User: The target is a lipocalin-like domain-containing protein from Prevotellaceae, and the binder is a 64-residue minibinder.

Target: MVCCSVNAQTATETFNFPKMTDIPTGAWTINQKLDGVSIVRKKSNLTMTFATADGKKAPEYAIDANNKGVDVQAACLLPGNTLTISTEKKNIVSVQFYYLSKSKAAIGKNYQITPEGTYPGEKAYTYIWTGKTQKFELKNLTNKAGIEIHKIVVTYEDAE

Starting binder: KVIELDESKQMTPDEKAFVDAVKNALMAGLRAAHAAGIVNDAEFKDYRDEIDFNISLLEVEFEG

Here is the predicted structure of the unmutated complex.
């Protein structure tokens, strides 16, 4: 029913890290470690997981200033850390990162994304990957800098 | 630790119209300053990026 369902095969999920202090259960606190933490969307089962992986320090929930000195809460991936986005019966076709402009670890130069995809371009504060996968991984390849991400927008579609 | 959340709240059409109006007003001022020669090309790009960043933060207020 309804013409919208003809192309409702794509959907978008937004992960707003500033909002994580306000969730009703398990609210995040500044400087909390994120290793092994997963966020699962109840209907889609789209899952985001943080890991220390090859890093010496766990990923953390940070607060830091943007270019104008306004404090922004962000998920911080330290050197060697990973962020994974996974699905079961969907394909992730786009992942857009919004990060603090002072971050030294520009995603386009200092990261490894699995699987390889297409990068239409990186703006100063955002980066978008396009492709098709049921499991997406971003790894911080820098040796000193955190990647401070305040929002991630995931677009996905049915896997058929 | 697993955190189960309802799907994100999308901005309503009215909220999106508000955010778009704010962005358009800021960009109009920037484009006018650039056309008048007050802001050069490099400065224009920097200010545009700052506008985009602050709009992304404003969106957070309406998104889940």
């Amino acid at each position: 029913m309804v013409c919208c369902s003809v192309n409702a095969q794509t959907a978008t999920e937004t992960f707003n890290f500033p909002k994580m202090t306000d969730i009703p259960t398990g609210a995040w606190t500044i400087n909390q470690k994120l290793d092994g933490v997963s966020i699962v969307r109840k209907k889609s089962n789209l899952t985001m997981t943080f890991a220390t992986a090859d890093g010496k320090k766990a990923p953390e929930y940070a607060i830091d200033a943007n270019n104008k000195g306004v404090d922004v809460q962000a998920a911080c991936l330290l050197p060697g850390n990973t962020l994974t986005i996974s699905t079961e019966k969907k394909n992730i076709v786009s992942v857009q990162f919004y990060y603090l402009s002072k971050s030294k670890a520009a995603i386009g130069k200092n990261y490894q994304i699995t699987p390889e995809g297409t990068y239409p371009g990186e703006k100063a504060y955002t980066y978008i990957w396009t492709g098709k996968t049921q499991k997406f991984e971003l790894k911080n390849l820098t040796n000193k800098a955190g990647i401070e991400i305040h929002k991630i927008v995931v677009t996905y579609e049915d896997a058929e | 630790k697993v955190i189960e959340l309802d799907e994100s709240k999308q901005m309503t059409p009215d909220e999106k119209a508000f955010v778009d109006a704010v962005k358009n007003a800021l960009m109009a001022g920037l484009r006018a300053a650039h056309a008048a020669g007050i802001v050069n090309d490099a400065e224009f790009k920097d200010y545009r990026d700052e506008i985009d960043f602050n709009i992304s933060l404003l969106e957070v207020e309406f998104e889940g």

Where is the site?

Model: The binder's first strand pairs with the target strand around S38 and V40, while its second helix lies across target Y98, Y125 and K151. All structures and binding outcomes here are predicted from models, not measured. Each variant is compared with the template, the best binder so far.

User: Take E4->K, S8->E and V60->L. E4 touches target K42, S8 hydrogen-bonds to target E13 and T14, and V60 meets target N16 and K19. True or false: this variant would outperform the template.

Model: False, it is predicted to bind far worse, with no reliable pose. Charge repulsion near target K42 and E13 may contribute.

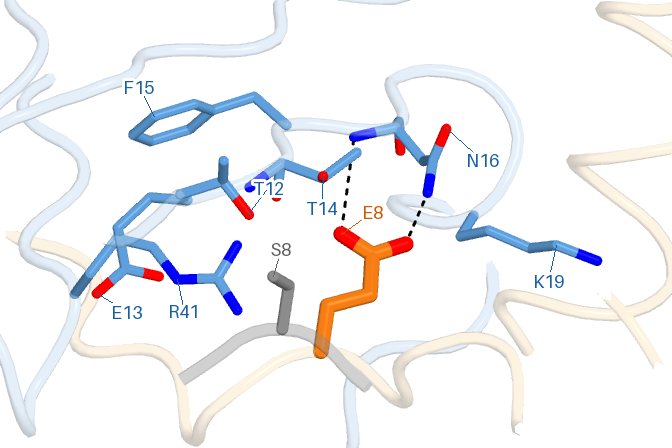
S8->E near target E13 and T14, with the old side chain gray, the new one orange and target residues blue. Each close-up shows one of several predicted models, with close polar atoms joined by dashes; the discussion ignores those that don't recur across predictions.

User: Do K1->Q, E7->D and F53->Y improve or spoil binding? K1 pairs with target G36 and S38, E7 contacts target E13, R41, K43 and S44, and F53 rests against target N66, L100, Y125 and H150.

Model: They badly spoil predicted binding. Q1 loses target G36, and D7 loses target R41 and S44. Y53 hydrogen-bonds to target L100's backbone but packs only against Y125, suggesting a poorer fit.

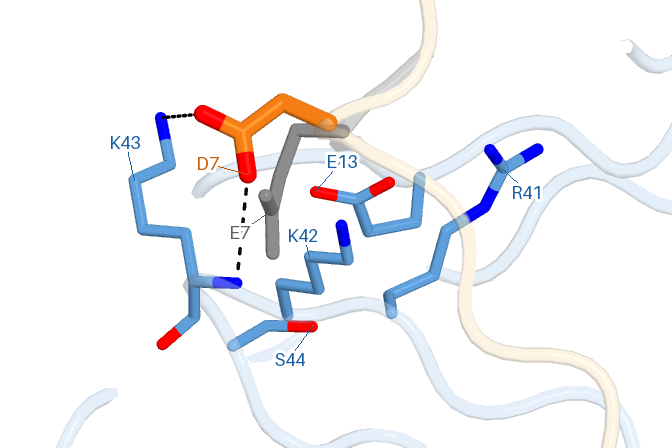
E7->D beside target E13, K43 and S44.

User: L5 nestles among target M20, I23, I39 and R41; S8 and F53 sit as before. Briefly: L5->M, S8->Q, F53->W and binding?

Model: Greatly impaired in the prediction, with no dependable placement. The longer or bulkier side chains may not fit.

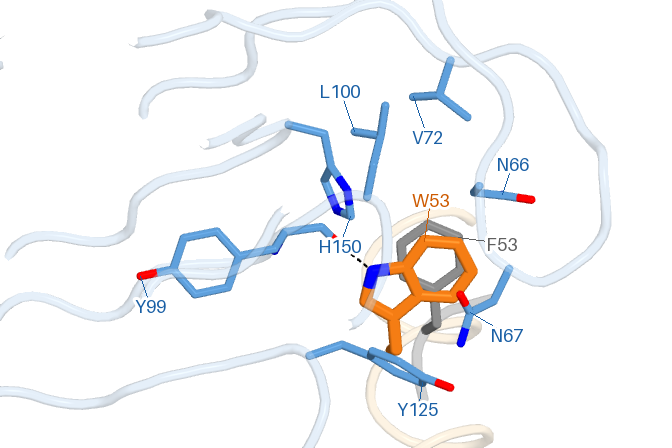
F53->W among target N66, L100 and Y125.

User: Consider D49->Q, E50->S and V60->R. D49 touches target A124 and Y125, E50 target K68 and Y125, and V60 target N16 and K19. Would this outperform the template?

Model: No, it is expected to underperform. R60 adds target P18, but S50 and F53 both lose target Y125, which may loosen the helix's hold.

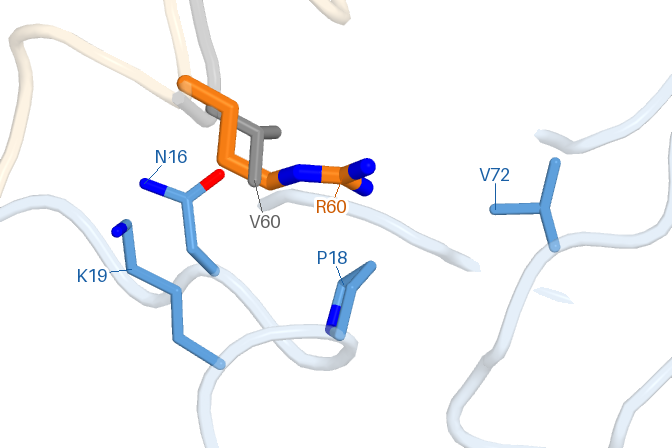
V60->R near target N16, P18 and K19.

User: Do K1->N, E7->S and N54->H help or hurt? K1 pairs with the target strand, E7 lies near target E13, and N54 has no steady contact.

Model: They help predicted binding, and all three enter the template. N1 keeps its backbone bond to target S38, S7 only grazes the target, and H54 meets target V70. Relieved acid-to-acid repulsion or the added packing could explain the gain.

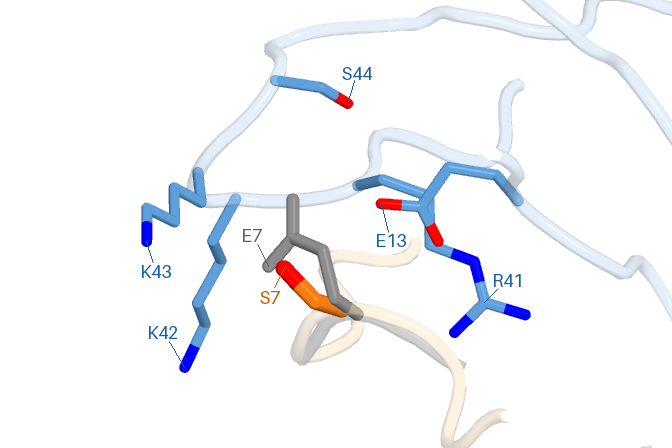
E7->S beside target E13, R41 and K43.

User: S7 makes little contact, D49 forms a salt bridge with target K102, and F53 covers the patch around target L100. Briefly: S7->K, D49->W, F53->W and binding?

Model: Computed binding falls sharply, and no convincing pose emerges. Two tryptophans may crowd this face while sacrificing the salt bridge.

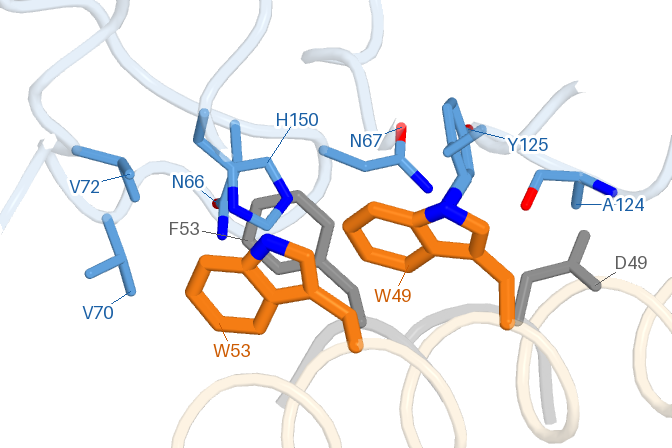
F53->W and D49->W near target N66, A124 and Y125.

User: Take V2->A, D6->E and E63->W. V2 brushes target S38 and V40, while D6 and E63 pair with target K42 and K151, respectively. True or false: this beats the template.

Model: False, it is predicted to fall far short. E6 keeps its salt bridge, whereas W63 touches target T14 without one, a plausible cost.

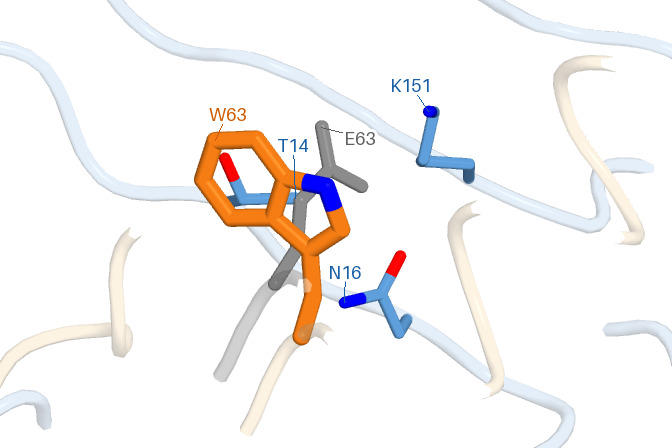
E63->W near target T14, N16 and K151.

User: Do D6->G, L57->V and E59->G strengthen or weaken binding? D6 bridges to target K42, L57 touches target V72, and E59 bridges to target K151.

Model: They greatly weaken modelled binding. V57 still reaches target V72, but both salt bridges vanish, and glycine may also destabilize the helix.

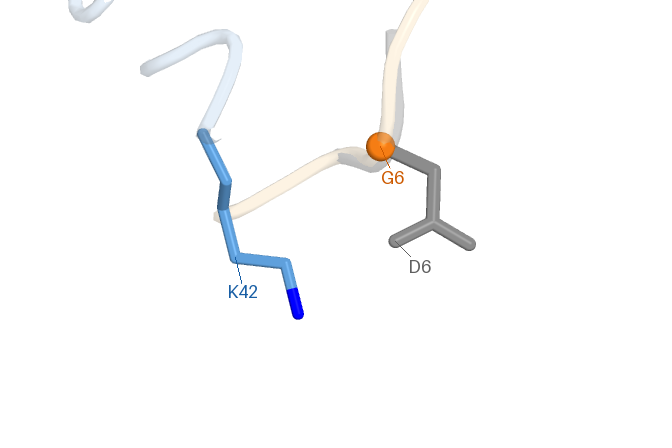
D6->G beside target K42.

User: V2 skims the target strand, I3 pairs with it and touches target G26, and D49 contacts target K102 and A124. Briefly: V2->Y, I3->Y, D49->A and binding?

Model: Impaired, by prediction. Y2 meets target V40, Y3 adds target I23, W28 and V37, and A49 touches target Y125. The extra packing may not repay the lost salt bridge.

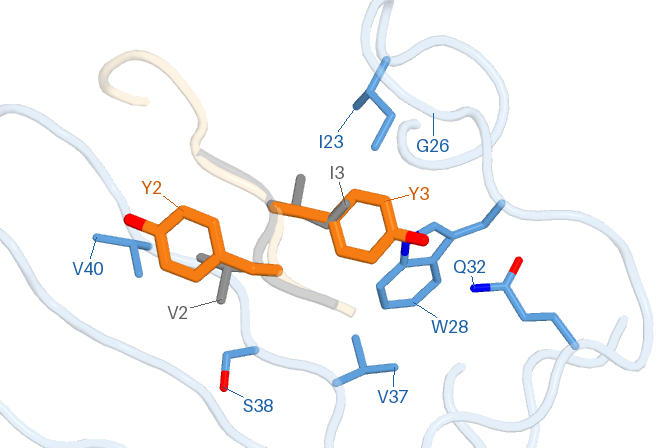
I3->Y and V2->Y near target I23, W28 and V40.

User: Consider E4->Q, L57->I and E63->K. The old residues contact target K42, V72 and K151, respectively. Would this outperform the template?

Model: No, predicted binding is far worse, and the pose is uncertain. K63 replaces an attraction to target K151 with probable repulsion.

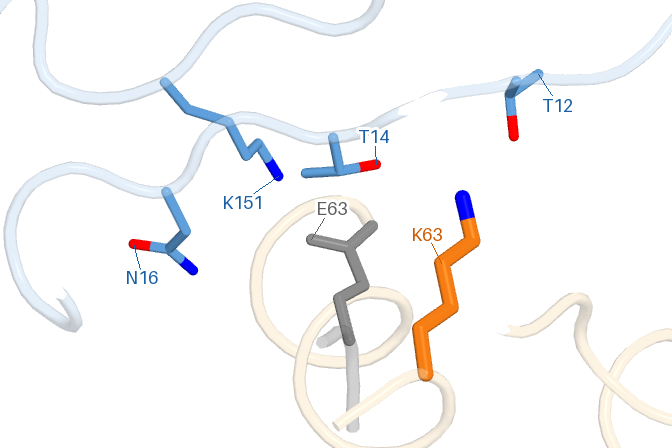
E63->K near target T14 and K151.

User: Do L5->P, D6->F and E50->R improve or spoil binding? L5's backbone pairs with target V40 and K42, D6 bridges to that lysine, and E50 hydrogen-bonds to target N66 and Y125.

Model: They are expected to spoil it severely, leaving no trustworthy pose. Proline lacks the amide hydrogen used in strand pairing, and losing acids near target lysines probably adds to the cost.

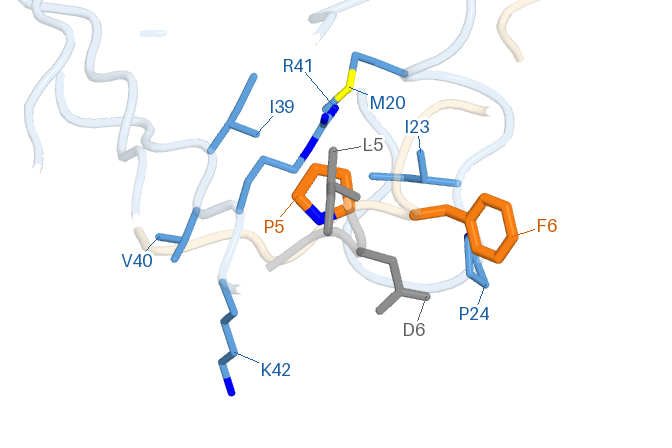
L5->P and D6->F near target V40, R41 and K42.

User: N1 pairs with target S38, S7 grazes target K43, and V60 meets target N16 and K19. Briefly: N1->M, S7->P, V60->D and binding?

Model: Much weaker in the model. M1 keeps the pairing, P7 leans on target K42 and K43, and D60 bridges to target K151, while E4 loses target K42. These contacts don't explain so large a drop.

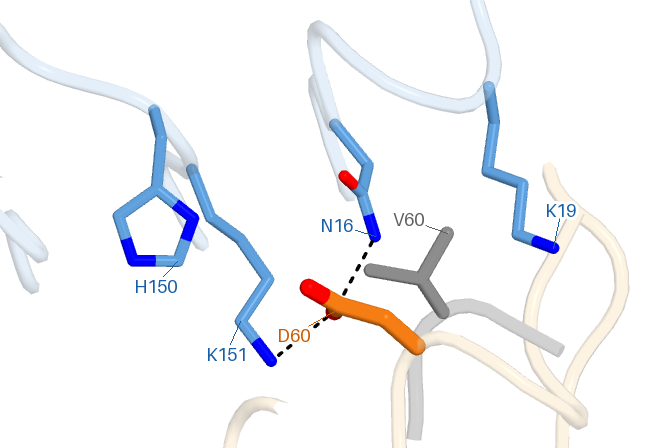
V60->D near target N16, K19 and K151.

User: Take D52->F, S56->T and V60->A. D52 has no steady contact, S56 touches target Y98 and K151, and V60 target N16 and K19. True or false: this beats the template.

Model: True, it is predicted to bind better and becomes the template. F52 has no steady partner, T56 keeps target Y98, and A60's backbone hydrogen-bonds to target N16 and K19. Alanine may let the helix end settle, though no mutation is isolated.

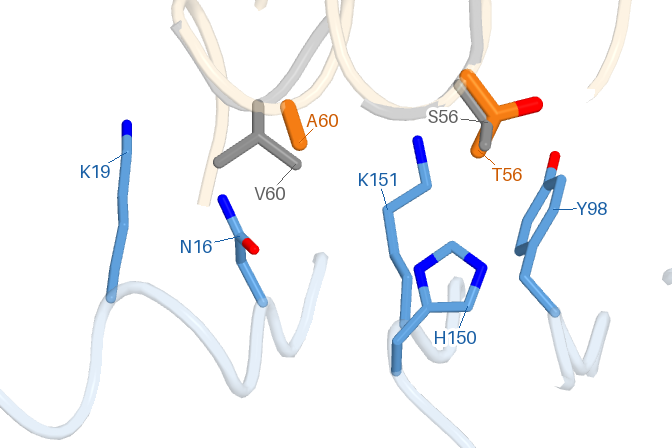
V60->A and S56->T near target N16, K19 and Y98.

User: Do E4->V, S7->P and T56->Y help or hurt? E4 touches target K42, S7 brushes target K43, and T56 rests on target Y98.

Model: Seemingly neither: predicted binding is about level, so the template stays. V4 keeps target K42, P7 meets target K42 and K43, and Y56 adds target Y125 and T126. Losses elsewhere, at target N66 and V70, may offset this.

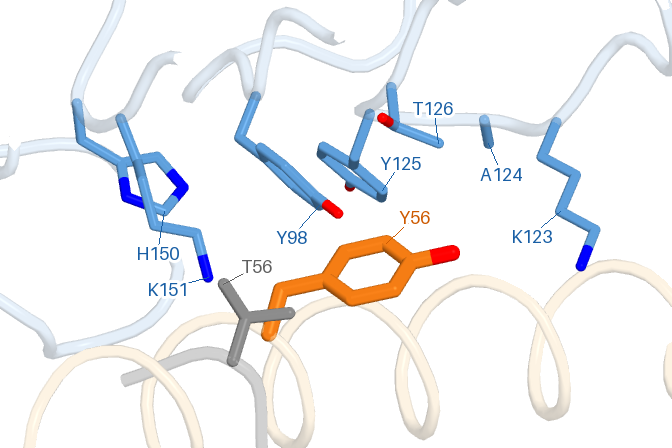
T56->Y near target Y98, Y125 and T126.

User: L5 fills the pocket by target I39, F53 touches target N66, V72, L100 and Y125, and E61's backbone bonds to target K19. Briefly: L5->A, F53->M, E61->K and binding?

Model: Heavily impaired, as computed. A5 keeps strand pairing without the packing, M53 retains only target L100 and Y125, and K61 hardly reaches target K19. D6 also loses its salt bridge. Smaller or more flexible side chains probably fill these patches poorly.

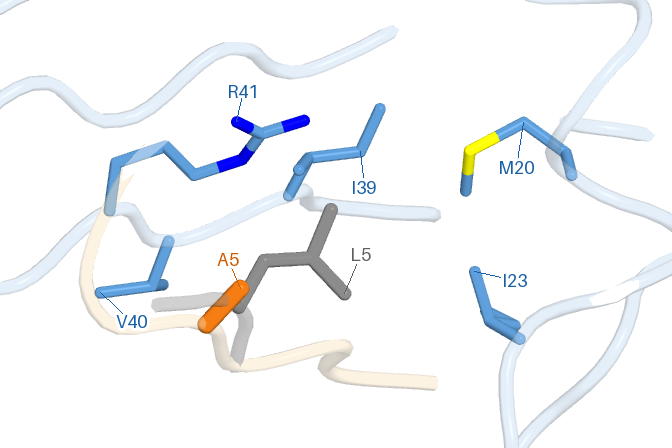
L5->A among target M20, I23 and I39.

User: Consider N1->L, S7->M and F62->W. N1 pairs with target S38, while S7 and F62 only skim target K43 and K19, respectively. Would this outperform the template?

Model: No, it is expected to bind far worse, without a settled pose. The sparse original contacts offer no clear reason.

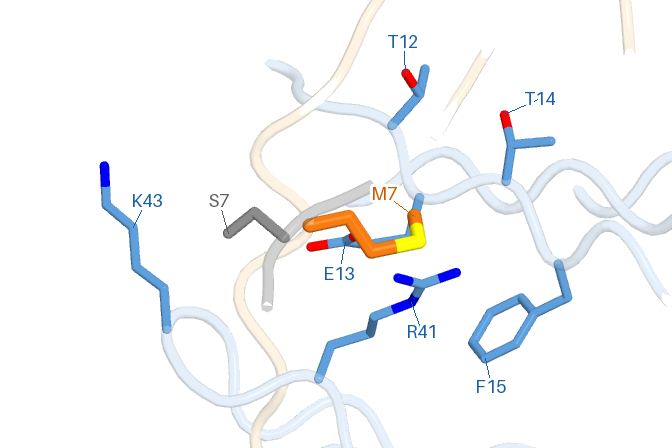
S7->M, laid onto the template's pose, near target E13, R41 and K43.

User: Do L5->Q, E50->R and F62->V improve or spoil binding? L5 occupies its pocket, E50 contacts target N66, K68 and Y125, and F62 grazes target K19.

Model: They badly spoil predicted binding, and the placement is unreliable. Glutamine likely suits the greasy pocket poorly, and arginine may repel target K68.

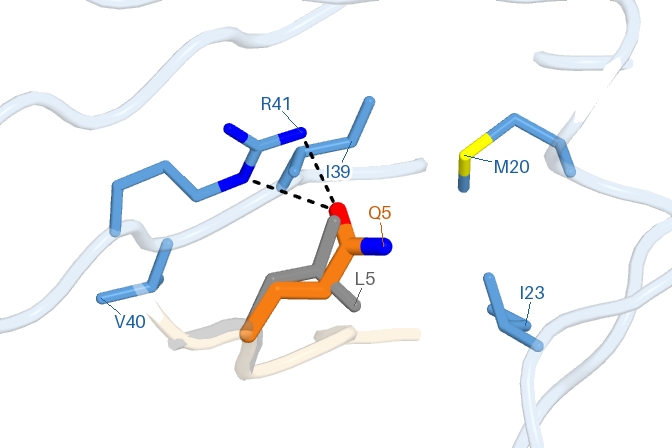
L5->Q among target M20, I23 and I39.

User: I3 touches target W28, E50 hydrogen-bonds to target N66 and Y125, and E61's backbone bonds to target K19. Briefly: I3->V, E50->W, E61->A and binding?

Model: Modelled binding declines. V3 meets target G26 instead of W28, A61 keeps its backbone bond, and W50 has no steady contact. Losing E50's hydrogen bonds may contribute.

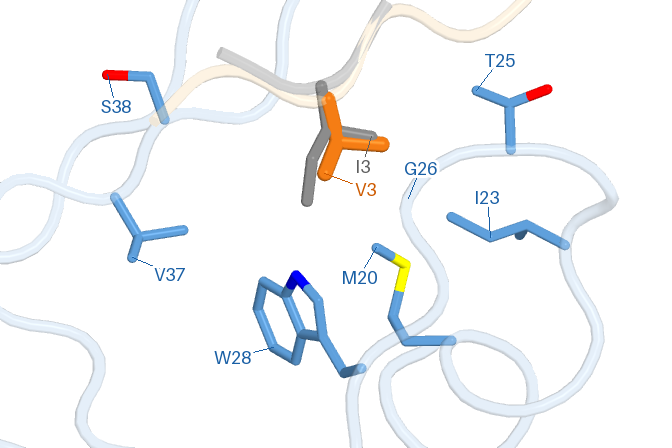
I3->V near target G26 and W28.

User: Take E4->R, L5->Q and F53->S. E4 lies against target K42, L5 by target I39, and F53 on target L100 and Y125. True or false: this beats the template.

Model: False, predicted binding is far poorer, with no credible pose. Both hydrophobic anchors turn polar, which probably undermines strand and helix contacts together.

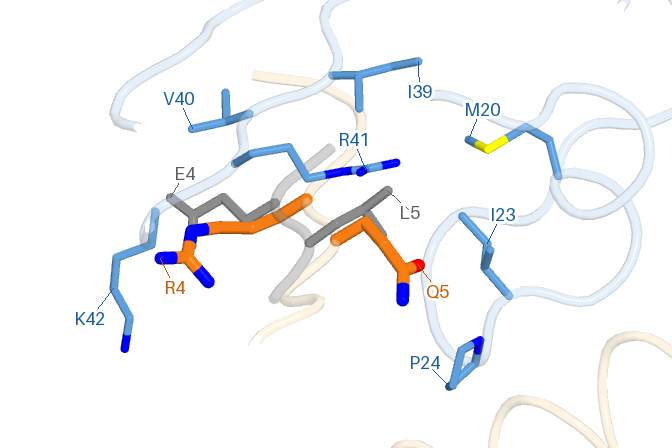
L5->Q and E4->R near target I23, I39 and K42.

User: Which design comes out best, and what does this target want?

Model: The best carries K1->N, E7->S, D52->F, N54->H, S56->T and V60->A, and is predicted to bind far better than the start.

Its sequence: NVIELDSSKQMTPDEKAFVDAVKNALMAGLRAAHAAGIVNDAEFKDYRDEIFFHITLLEAEFEG

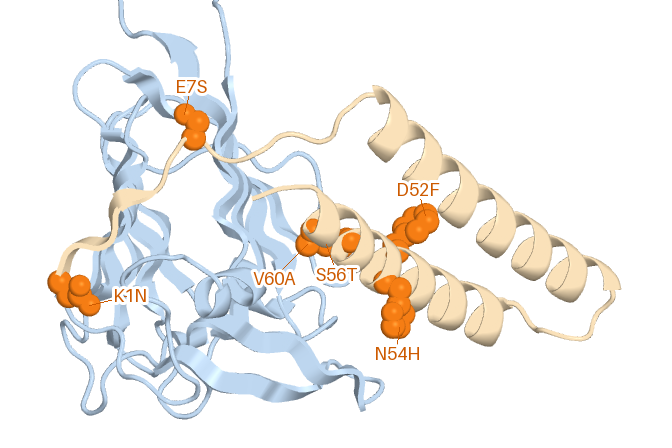
The final complex, with the target pale blue, the binder pale orange and side chains that differ from the start as orange spheres.

Because the mutations come in groups, preferences at single positions are inferences. The predictions favor a binder strand paired with target S38, V40 and K42, with I3 against target W28 and leucine at position 5 filling the hydrophobic pocket. On the helix, they favor phenylalanine at 53 against target L100 and Y125, with H54, T56 and L57 packing nearby.

Around these anchors, they favor acids: binder D6 facing target K42, D46 and D49 facing target K102, E59 and E63 facing target K151, and E50 hydrogen-bonding to target N66 and Y125. Small, neutral side chains appear to suit binder positions 7, 8 and 60. The predictions argue against replacing L5 or F53, removing or reversing those charges, and adding bulk merely to touch more of the target.